# Fitting a nanobody to the helical face of Pcc1

How does a binder grip a surface where greasy side chains lie right beside charged ones? Burying the greasy patch is favorable, but any charge stripped of water along the way needs a new partner. That is the problem posed by this largely helical face of Pcc1, a transcription factor from Euryarchaeota. Every structure and binding effect described here is a computer prediction, not a measurement.

The target sequence: MKDAHIEIVYIHEKAKDIERLLRIEEDSSPFYKTKSQIKTEGNILKIEIESEDIPALRGSFNTFMNWLMAIEEGMKL

The starting nanobody: QVQLVESGGGLVQAGGSLRLSCAASESISSFLDLGWFRQAPGPEREFVATIVGKDVPPYYRNSVKGRFTISRDNAKNTVYLQMNNMKPEDTAVYYCAALKEDSSDRPNYFDYWGQGTQVTVSS

Backbone model:
């Protein structure tokens, strides 16, 4: 049995707003075979992704990274 | 207890424009986030546009950027979705949504939803 975990740490003064946008995107695009959790403390945004299926984990990581890119562009960061 | 009522849906030709309105039963200035979602025939409701907080530009689904604009009028307690250059793939039931308090433990991000308004784009 295998289980893999990725943590993305993003530091920004607007971390809370970025978290909310990520949650909105995630709500419309539920992941298959992947569990995710998004938390913010101060300026630190943490995205935790876990799966027993490595292709699914890679896909979820890429999706979160694509969302971060879109959010940065939308917020003009 | 919060009620959201959408209006302004209807039939429009491809390339046309339509403005949706969402009237709220209490002051929208008290909401944390506001948004529009849509559901075409199929399994899932998809994100369209949102306003989160007051210091962040509106955020859009990539397929509607440059064509749709979300806005709010606090005096009229109304959220708008201006839809320009509409395409047949924009055909859906459109839902207004709102969040009063941040939460991490719910099946959907937004707490309050309207009943929806049908938008149909003919070719």
């Amino acid at each position: 049995m295998k289980d893999a975990h990725i943590e993305i740490v993003y530091i920004h003064e607007k971390a809370k707003d970025i978290e909310r946008l990520l949650r909105i995107e995630e709500d419309s695009s539920p992941f298959y075979k992947t569990k995710s959790q998004i938390k913010t403390e101060g300026n630190i945004l943490k995205i935790e992704i876990e799966s027993e299926d490595i292709p699914a984990l890679r896909g979820s990581f890429n999706t979160f990274m694509n969302w971060l890119m879109a959010i940065e562009e939308g917020m003009k960061l | 207890q919060v009620q959201l009522v959408e209006s302004g849906g209807g039939l429009v030709q491809a390339g046309g424009s339509l403005r949706l309105s969402c009237a709220a039963s209490e002051s929208i200035s008290s909401f944390l986030d506001l948004g529009w979602f849509r559901q075409a025939p199929g399994p899932e409701r998809e994100f369209v546009a949102t306003i989160v907080g007051k210091d962040v530009p509106p955020y859009y689904r990539n397929s509607v950027k440059g064509r749709f604009t979300i806005s709010r009028d606090n005096a009229k307690n109304t959220v708008y979705l201006q839809m320009n250059n509409m395409k047949p793939e924009d055909t859906a039931v459109y839902y207004c949504a709102a969040l009063k308090e941040d939460s991490s433990d719910r099946p959907n991000y937004f707490d309050y939803w309207g009943q929806g308004t049908q938008v149909t784009v003919s070719s």

Numbering runs sequentially along each chain, without an antibody numbering scheme. On the target, L21, I24, I71 and M75 supply hydrophobic surface, bordered by charged residues including K14, K16, D17, R20, E25 and D27. The nanobody initially meets this face with all three CDR loops and some framework. Each candidate is made from the working design, the best so far, and compared with it. Swaps are always in the nanobody.

## 1. L32I

Does L32I make the nanobody less effective at binding? No, it is predicted to be about equally effective. In CDR1, L32 only grazes the target's R20, while isoleucine makes a backbone hydrogen bond to it. A backbone bond needs no particular side chain, and this one brings no evident advantage. The starting sequence remains the working design.

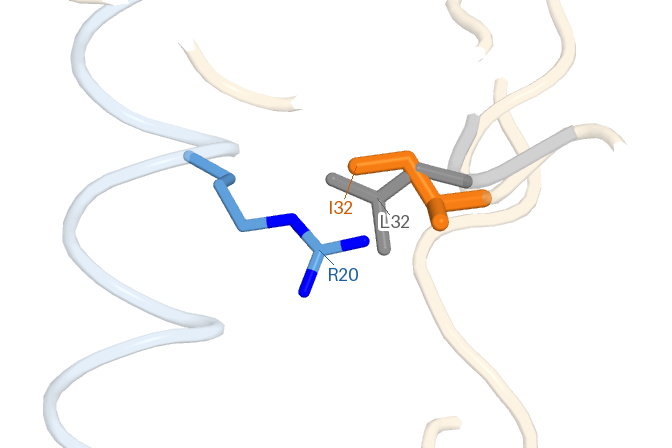
L32I beside target R20, with the old side chain gray, the new one orange and target residues blue. In every panel, a dashed line is a polar contact in that particular model; the text counts only contacts that most of the models share.

## 2. G53L

How should G53L rank against the working design? Below it, in predicted binding. G53 in CDR2 brushes the target's R20, but leucine finds no lasting contact. The nanobody's D33 also loses its salt bridge to R20, and its V52 leaves target L21. Glycine probably allows a loop shape or close approach that leucine prevents, and it stays.

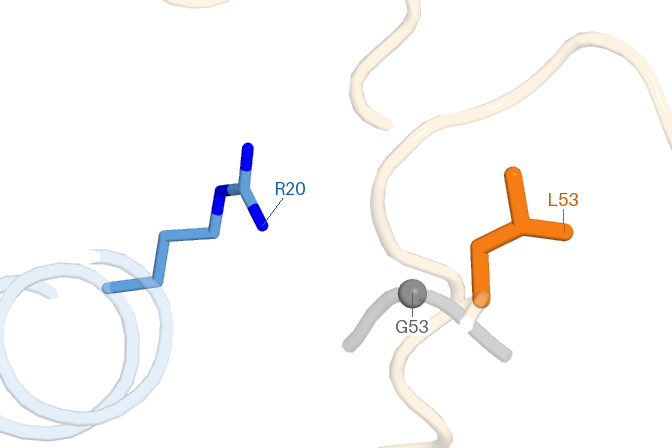
G53L with target R20.

## 3. V56N and P57W

Suppose we introduce V56N and P57W together in CDR2: what happens to binding? It is predicted to increase. Valine lay against the target's D17 and M75, whereas asparagine holds no steady contact here. Tryptophan takes over proline's contact with M75.

Elsewhere, the nanobody's D55 and D102 gain salt bridges to target K14 and R20 respectively, and its V52 reaches D17, while its T50 and Y109 give up contacts. This comparison cannot assign credit to either swap. Both enter the working design.

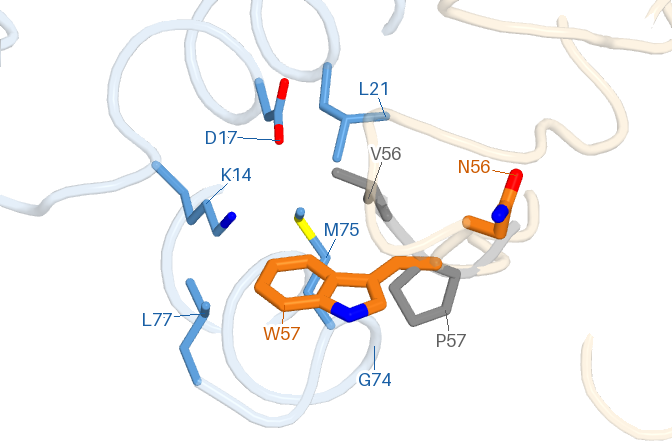
V56N and P57W near target K14, D17, L21 and M75.

## 4. W57P

Will W57P, restoring proline, let the nanobody engage more strongly? Yes, more strongly, the prediction says. Either residue rests against the target's M75. With proline, the nanobody's N56 hydrogen-bonds to target K14, D55 loses its salt bridge to that lysine, and D33 and V52 settle against target R20. Proline's constrained backbone may position its neighbors better.

This becomes the working design. It differs from the start only by V56N, so we can now credit asparagine with a predicted gain of its own.

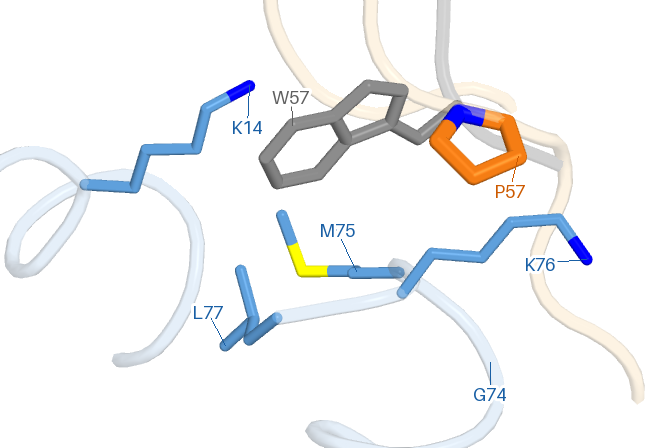
W57P near target K14, M75 and K76.

## 5. Y59G

Does Y59G weaken binding? Yes, the predicted loss is large. The ring of Y59 in CDR2 nestles among the target's L21, E25, A70 and I71, and the residue hydrogen-bonds to E25. Tyrosine suits such a mixed patch, offering a broad hydrophobic face with a polar tip. With glycine, the nanobody cannot be placed reliably, so its contacts are unknown. Y59 looks like an anchor and is kept.

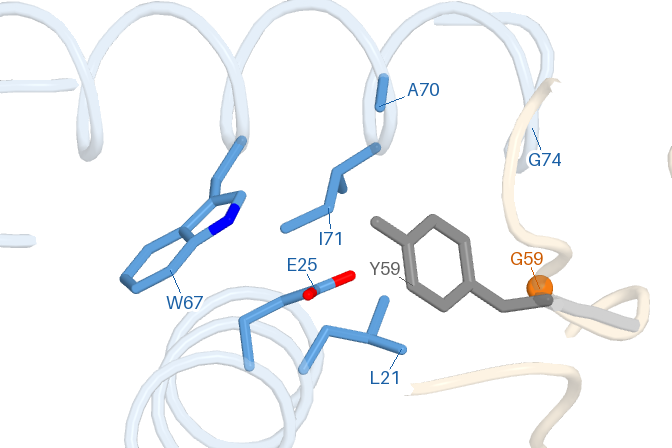
Y59G among target L21, E25, A70 and I71.

## 6. L32D and F110I

Where does a candidate with L32D and F110I rank? Below the working design in predicted binding. By now L32 leans on the target's R20, and F110 in CDR3 covers target I24. Neither replacement keeps a steady contact, and the nanobody's Y109 also leaves R20. Aspartate near arginine sounds attractive, but no salt bridge forms. Either swap could be responsible, and neither is kept.

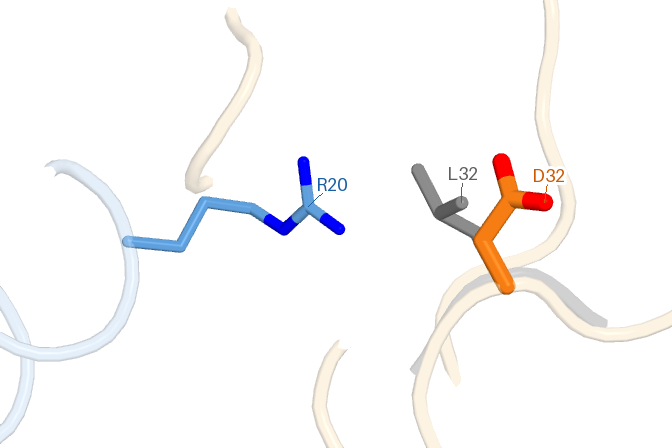
L32D beside target R20.

## 7. L32I and N56D

What happens if we combine L32I with N56D? Predicted binding falls sharply. Isoleucine only skims the target's R20. More tellingly, N56 hydrogen-bonds to both K14 and D17 on the target and nestles against K14 and M75. Aspartate makes a salt bridge with K14 but brings its negative charge close to D17.

Since L32I alone changed little in the starting design, N56D is the likelier cause: a charge that suits one neighbor repels the other. The pair is dropped.

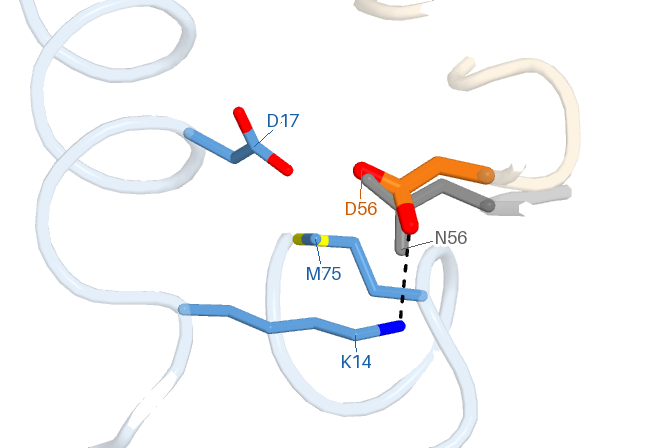
N56D with target K14, D17 and M75.

## 8. L32I and N56Y

Will L32I with N56Y give a stronger grip? No, a much weaker one is predicted. Isoleucine trades leucine's packing for a backbone hydrogen bond to target R20. Tyrosine covers the target's K14, D17 and M75 and hydrogen-bonds to D17, but lacks the bond to K14.

Some contacts appear elsewhere, yet the nanobody's D102 loses its salt bridge to R20 and its V52 leaves D17. The bulky ring may displace its surroundings, though it is not tested alone. The working design stands.

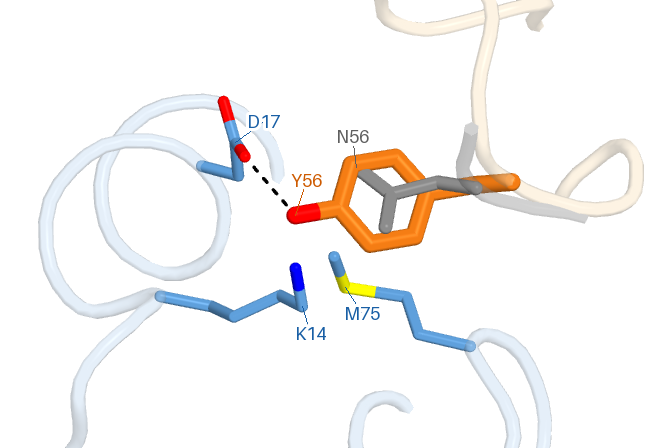
N56Y with target K14, D17 and M75.

## 9. P57E

Does P57E make the nanobody less effective? Yes, according to the prediction. Glutamate still touches the target's M75, and the nanobody's D55 regains its salt bridge to K14. However, D33 and V52 no longer nestle against target R20, and framework residue F47 loses its backbone hydrogen bond to target S28. As with tryptophan, touching M75 does not seem to replace proline's influence on the loop. Proline stays.

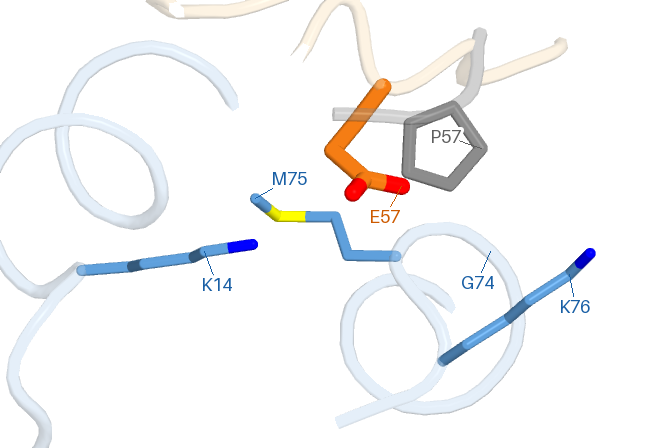
P57E near target K14, M75 and K76.

## 10. T50Y

How should T50Y rank against the working design? Above it, in predicted binding. T50 in CDR2 scarcely reaches the target's L21 and I24, while tyrosine lies against both. The larger ring plausibly fills a gap over this hydrophobic patch.

The nanobody's P57 also reaches target K76, and N108 in CDR3 meets target D27 with a hydrogen bond, although Y109 leaves R20 and I24. T50Y joins V56N in the working design.

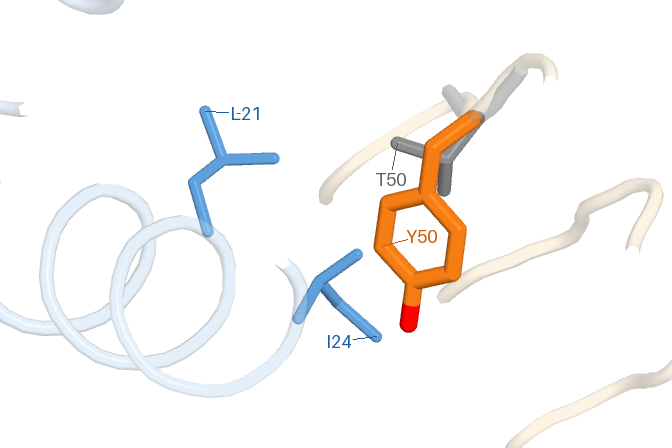
T50Y with target L21 and I24.

## 11. D102A and P107F

Now introduce D102A and P107F in CDR3: what happens? Binding is predicted to decrease. D102 lies against the target's R20 and forms a salt bridge that alanine cannot make. P107 grazes target R23, and phenylalanine finds no stable partner. The nanobody's N108 also lets go of D27. The lost charge pair and an altered loop shape are both plausible causes, and neither swap is retained.

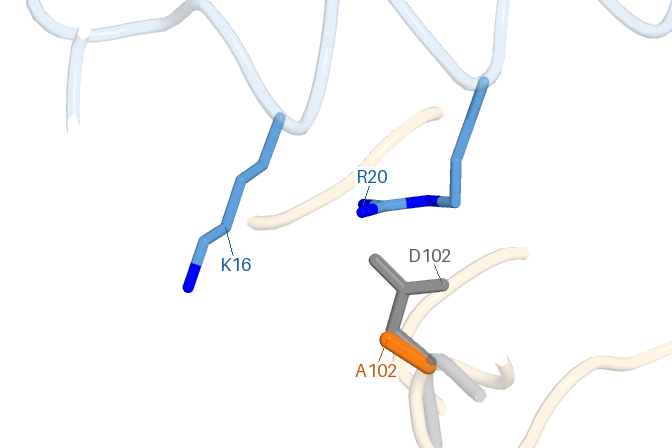
D102A near target K16 and R20.

## 12. P58I

Will P58I strengthen the interaction? No, it is predicted to weaken it greatly. Proline and isoleucine both just brush the target's G74, so direct contact explains little. But the nanobody's N56 loses its hold on target K14, and V52 leaves R20. P58 probably shapes CDR2 so that other residues can reach their partners. It stays.

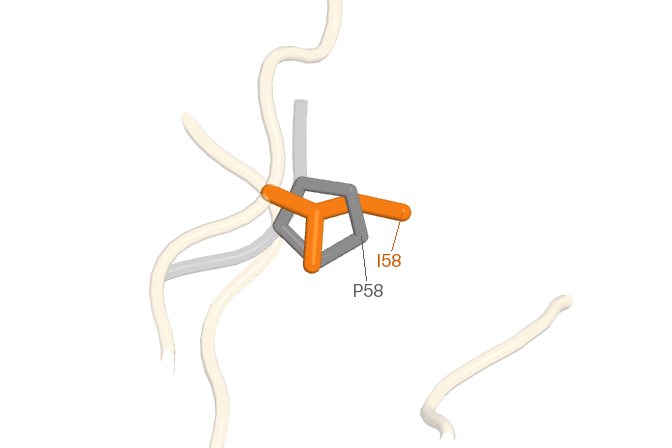
P58I, with no target residue close enough to be drawn.

## 13. Y59S

Is the nanobody less effective with Y59S? Yes, far less, by prediction. Serine keeps a hydroxyl but lacks the ring that spans the target's L21, A70 and I71 and carries that hydroxyl toward E25. As with glycine, no trustworthy binding arrangement emerges. A hydroxyl alone is apparently insufficient, and tyrosine remains.

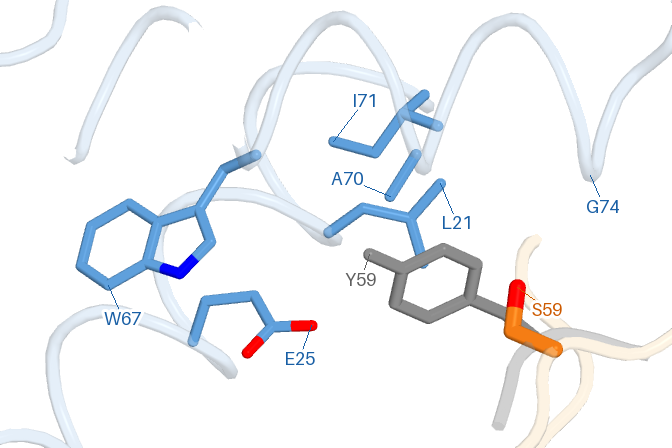
Y59S among target L21, E25, A70 and I71.

## 14. N56K

Where should N56K rank? Far below the working design in predicted binding. Lysine forms a salt bridge with the target's D17 but abandons asparagine's contacts with K14 and M75. A new salt bridge between nanobody D102 and target K16 does not compensate.

This mirrors the aspartate candidate. Between opposite charges, a neutral amide that both donates and accepts hydrogen bonds seems better suited than either charge. N56 stays.

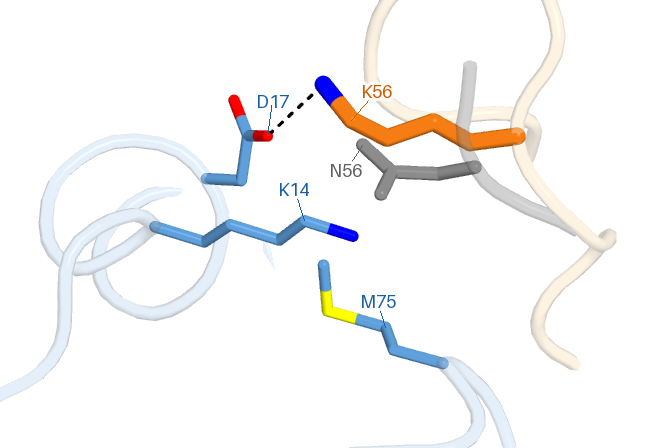
N56K with target K14, D17 and M75.

## 15. P57N and N108H

What happens when P57N and N108H go in together? Predicted binding drops steeply. Asparagine at 57 keeps the target's M75 but loses K76, and histidine at 108 gives up the hold on target D27. The nanobody's N56 also loses its hydrogen bond to K14, which pairs with D55 instead. Both CDR2 and CDR3 are disturbed, so we cannot apportion the loss. Both swaps are discarded.

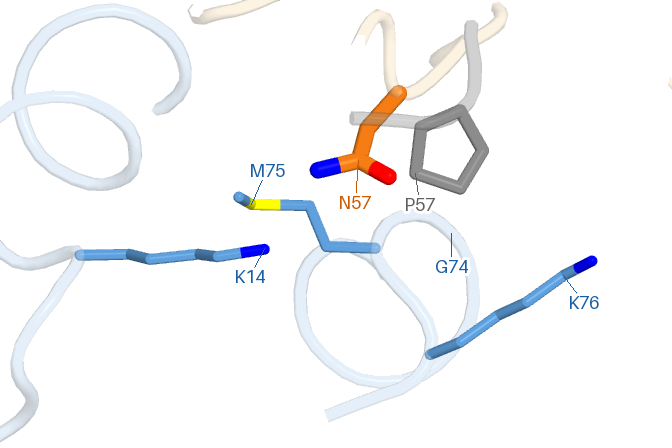
P57N near target K14, M75 and K76.

## 16. N56K and Y59K

Will N56K with Y59K engage the target more strongly? No, far less strongly in the prediction. The pair removes both the amide linking target K14 and D17 and the ring covering target L21, A70 and I71. The modelled complex is too uncertain to assign new contacts. Because N56K alone already fares badly, we learn little about Y59K itself. The working design is unchanged.

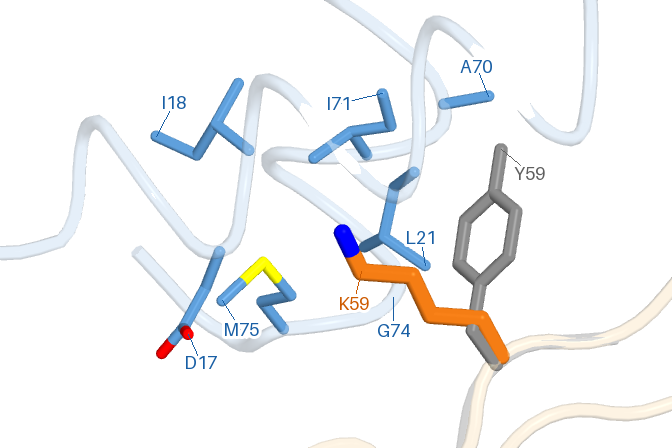
Y59K, with the variant laid onto the earlier design's pose, near target L21, A70 and I71.

## 17. P58N and D102M

Do P58N and D102M reduce binding? Yes, a large reduction is predicted. Position 58 still only grazes the target's G74. Methionine at 102 rests against target R20 but cannot form aspartate's salt bridge. The nanobody's V52 leaves R20, as it did with P58I, and N108 leaves D27, as in the candidate containing D102A. Both swaps may therefore contribute, and neither is kept.

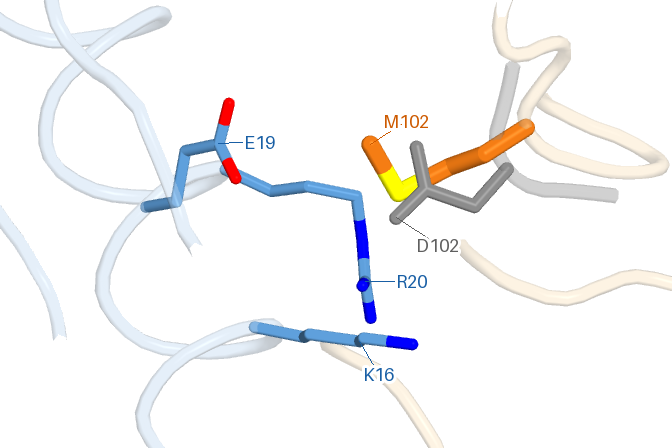
D102M near target K16, E19 and R20.

## 18. D55Y and N56H

How does D55Y with N56H rank? Far below the working design in predicted binding. D55 in CDR2 has only a glancing contact with the target's K14, and tyrosine has no steady one. Histidine at 56 touches target K14, D17 and M75 and hydrogen-bonds to D17, but misses the bond to K14, just as tyrosine did there. That may matter, though D55Y could share the blame. Neither is adopted.

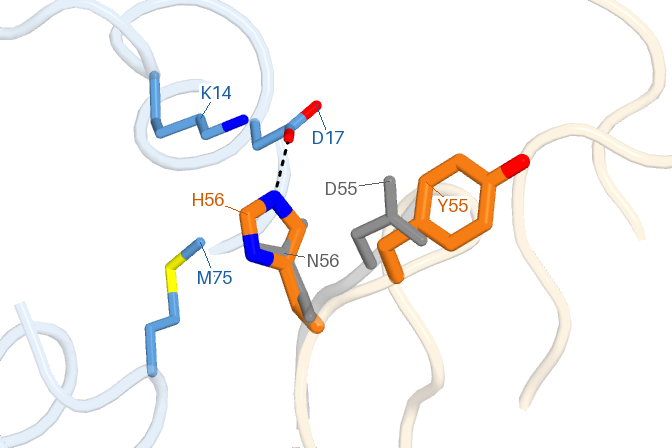
D55Y and N56H with target K14, D17 and M75.

## 19. L32G

What happens to binding if we introduce L32G? It is predicted to decrease. Leucine rests against the target's R20, whose long aliphatic stem can make hydrophobic contact, and glycine has no side chain to offer it. The nanobody's N56 also sits less closely against target K14. A sizeable hydrophobic residue seems useful at 32, and leucine stays.

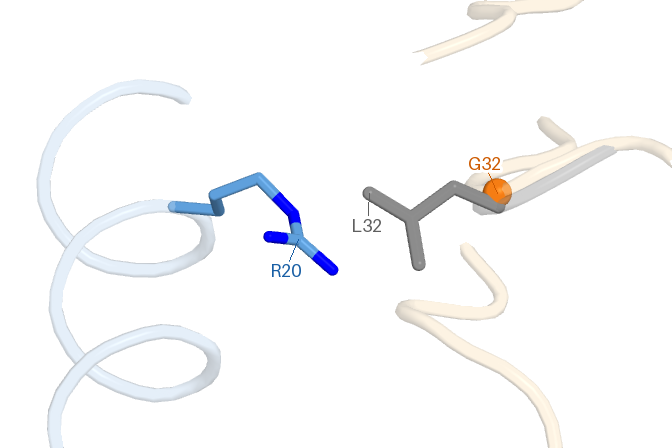
L32G beside target R20.

## What this face of Pcc1 wants

The best design is candidate 10, carrying T50Y and V56N, and it is predicted to bind far better than the start, with a confidently modelled interface.

Its sequence: QVQLVESGGGLVQAGGSLRLSCAASESISSFLDLGWFRQAPGPEREFVAYIVGKDNPPYYRNSVKGRFTISRDNAKNTVYLQMNNMKPEDTAVYYCAALKEDSSDRPNYFDYWGQGTQVTVSS

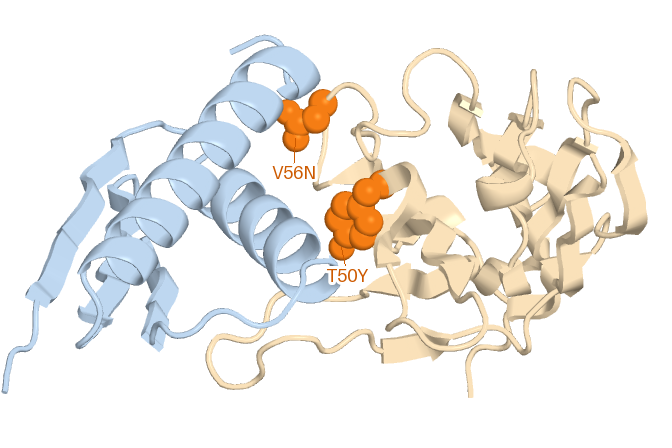
The final complex, with the target pale blue, the nanobody pale orange and side chains that differ from the start shown as orange spheres.

The predictions favor aromatic rings over the hydrophobic patch: nanobody Y50 on target L21 and I24, and Y59 across L21, A70 and I71 with a hydrogen bond to E25. At the charged edge they favor a small, neutral amide at 56, bonded to both K14 and D17. Behind it they favor P57 and P58, along with G53, probably for loop shape.

Around the target's R20, the favored arrangement combines hydrophobic contact from L32 and V52 with salt bridges from D33 and D102. N108 holds target D27, while framework residues F47 and K65 meet target I24 and E73 respectively. Of these, only L32 is tested alone, so support for the others is weaker.

The predictions argue against shrinking Y59, stripping the side chain from 32, adding bulk at 53, replacing the CDR2 prolines, or putting a charge or ring at 56. On this surface, a new salt bridge is a poor trade when it costs the fit of the residues around it.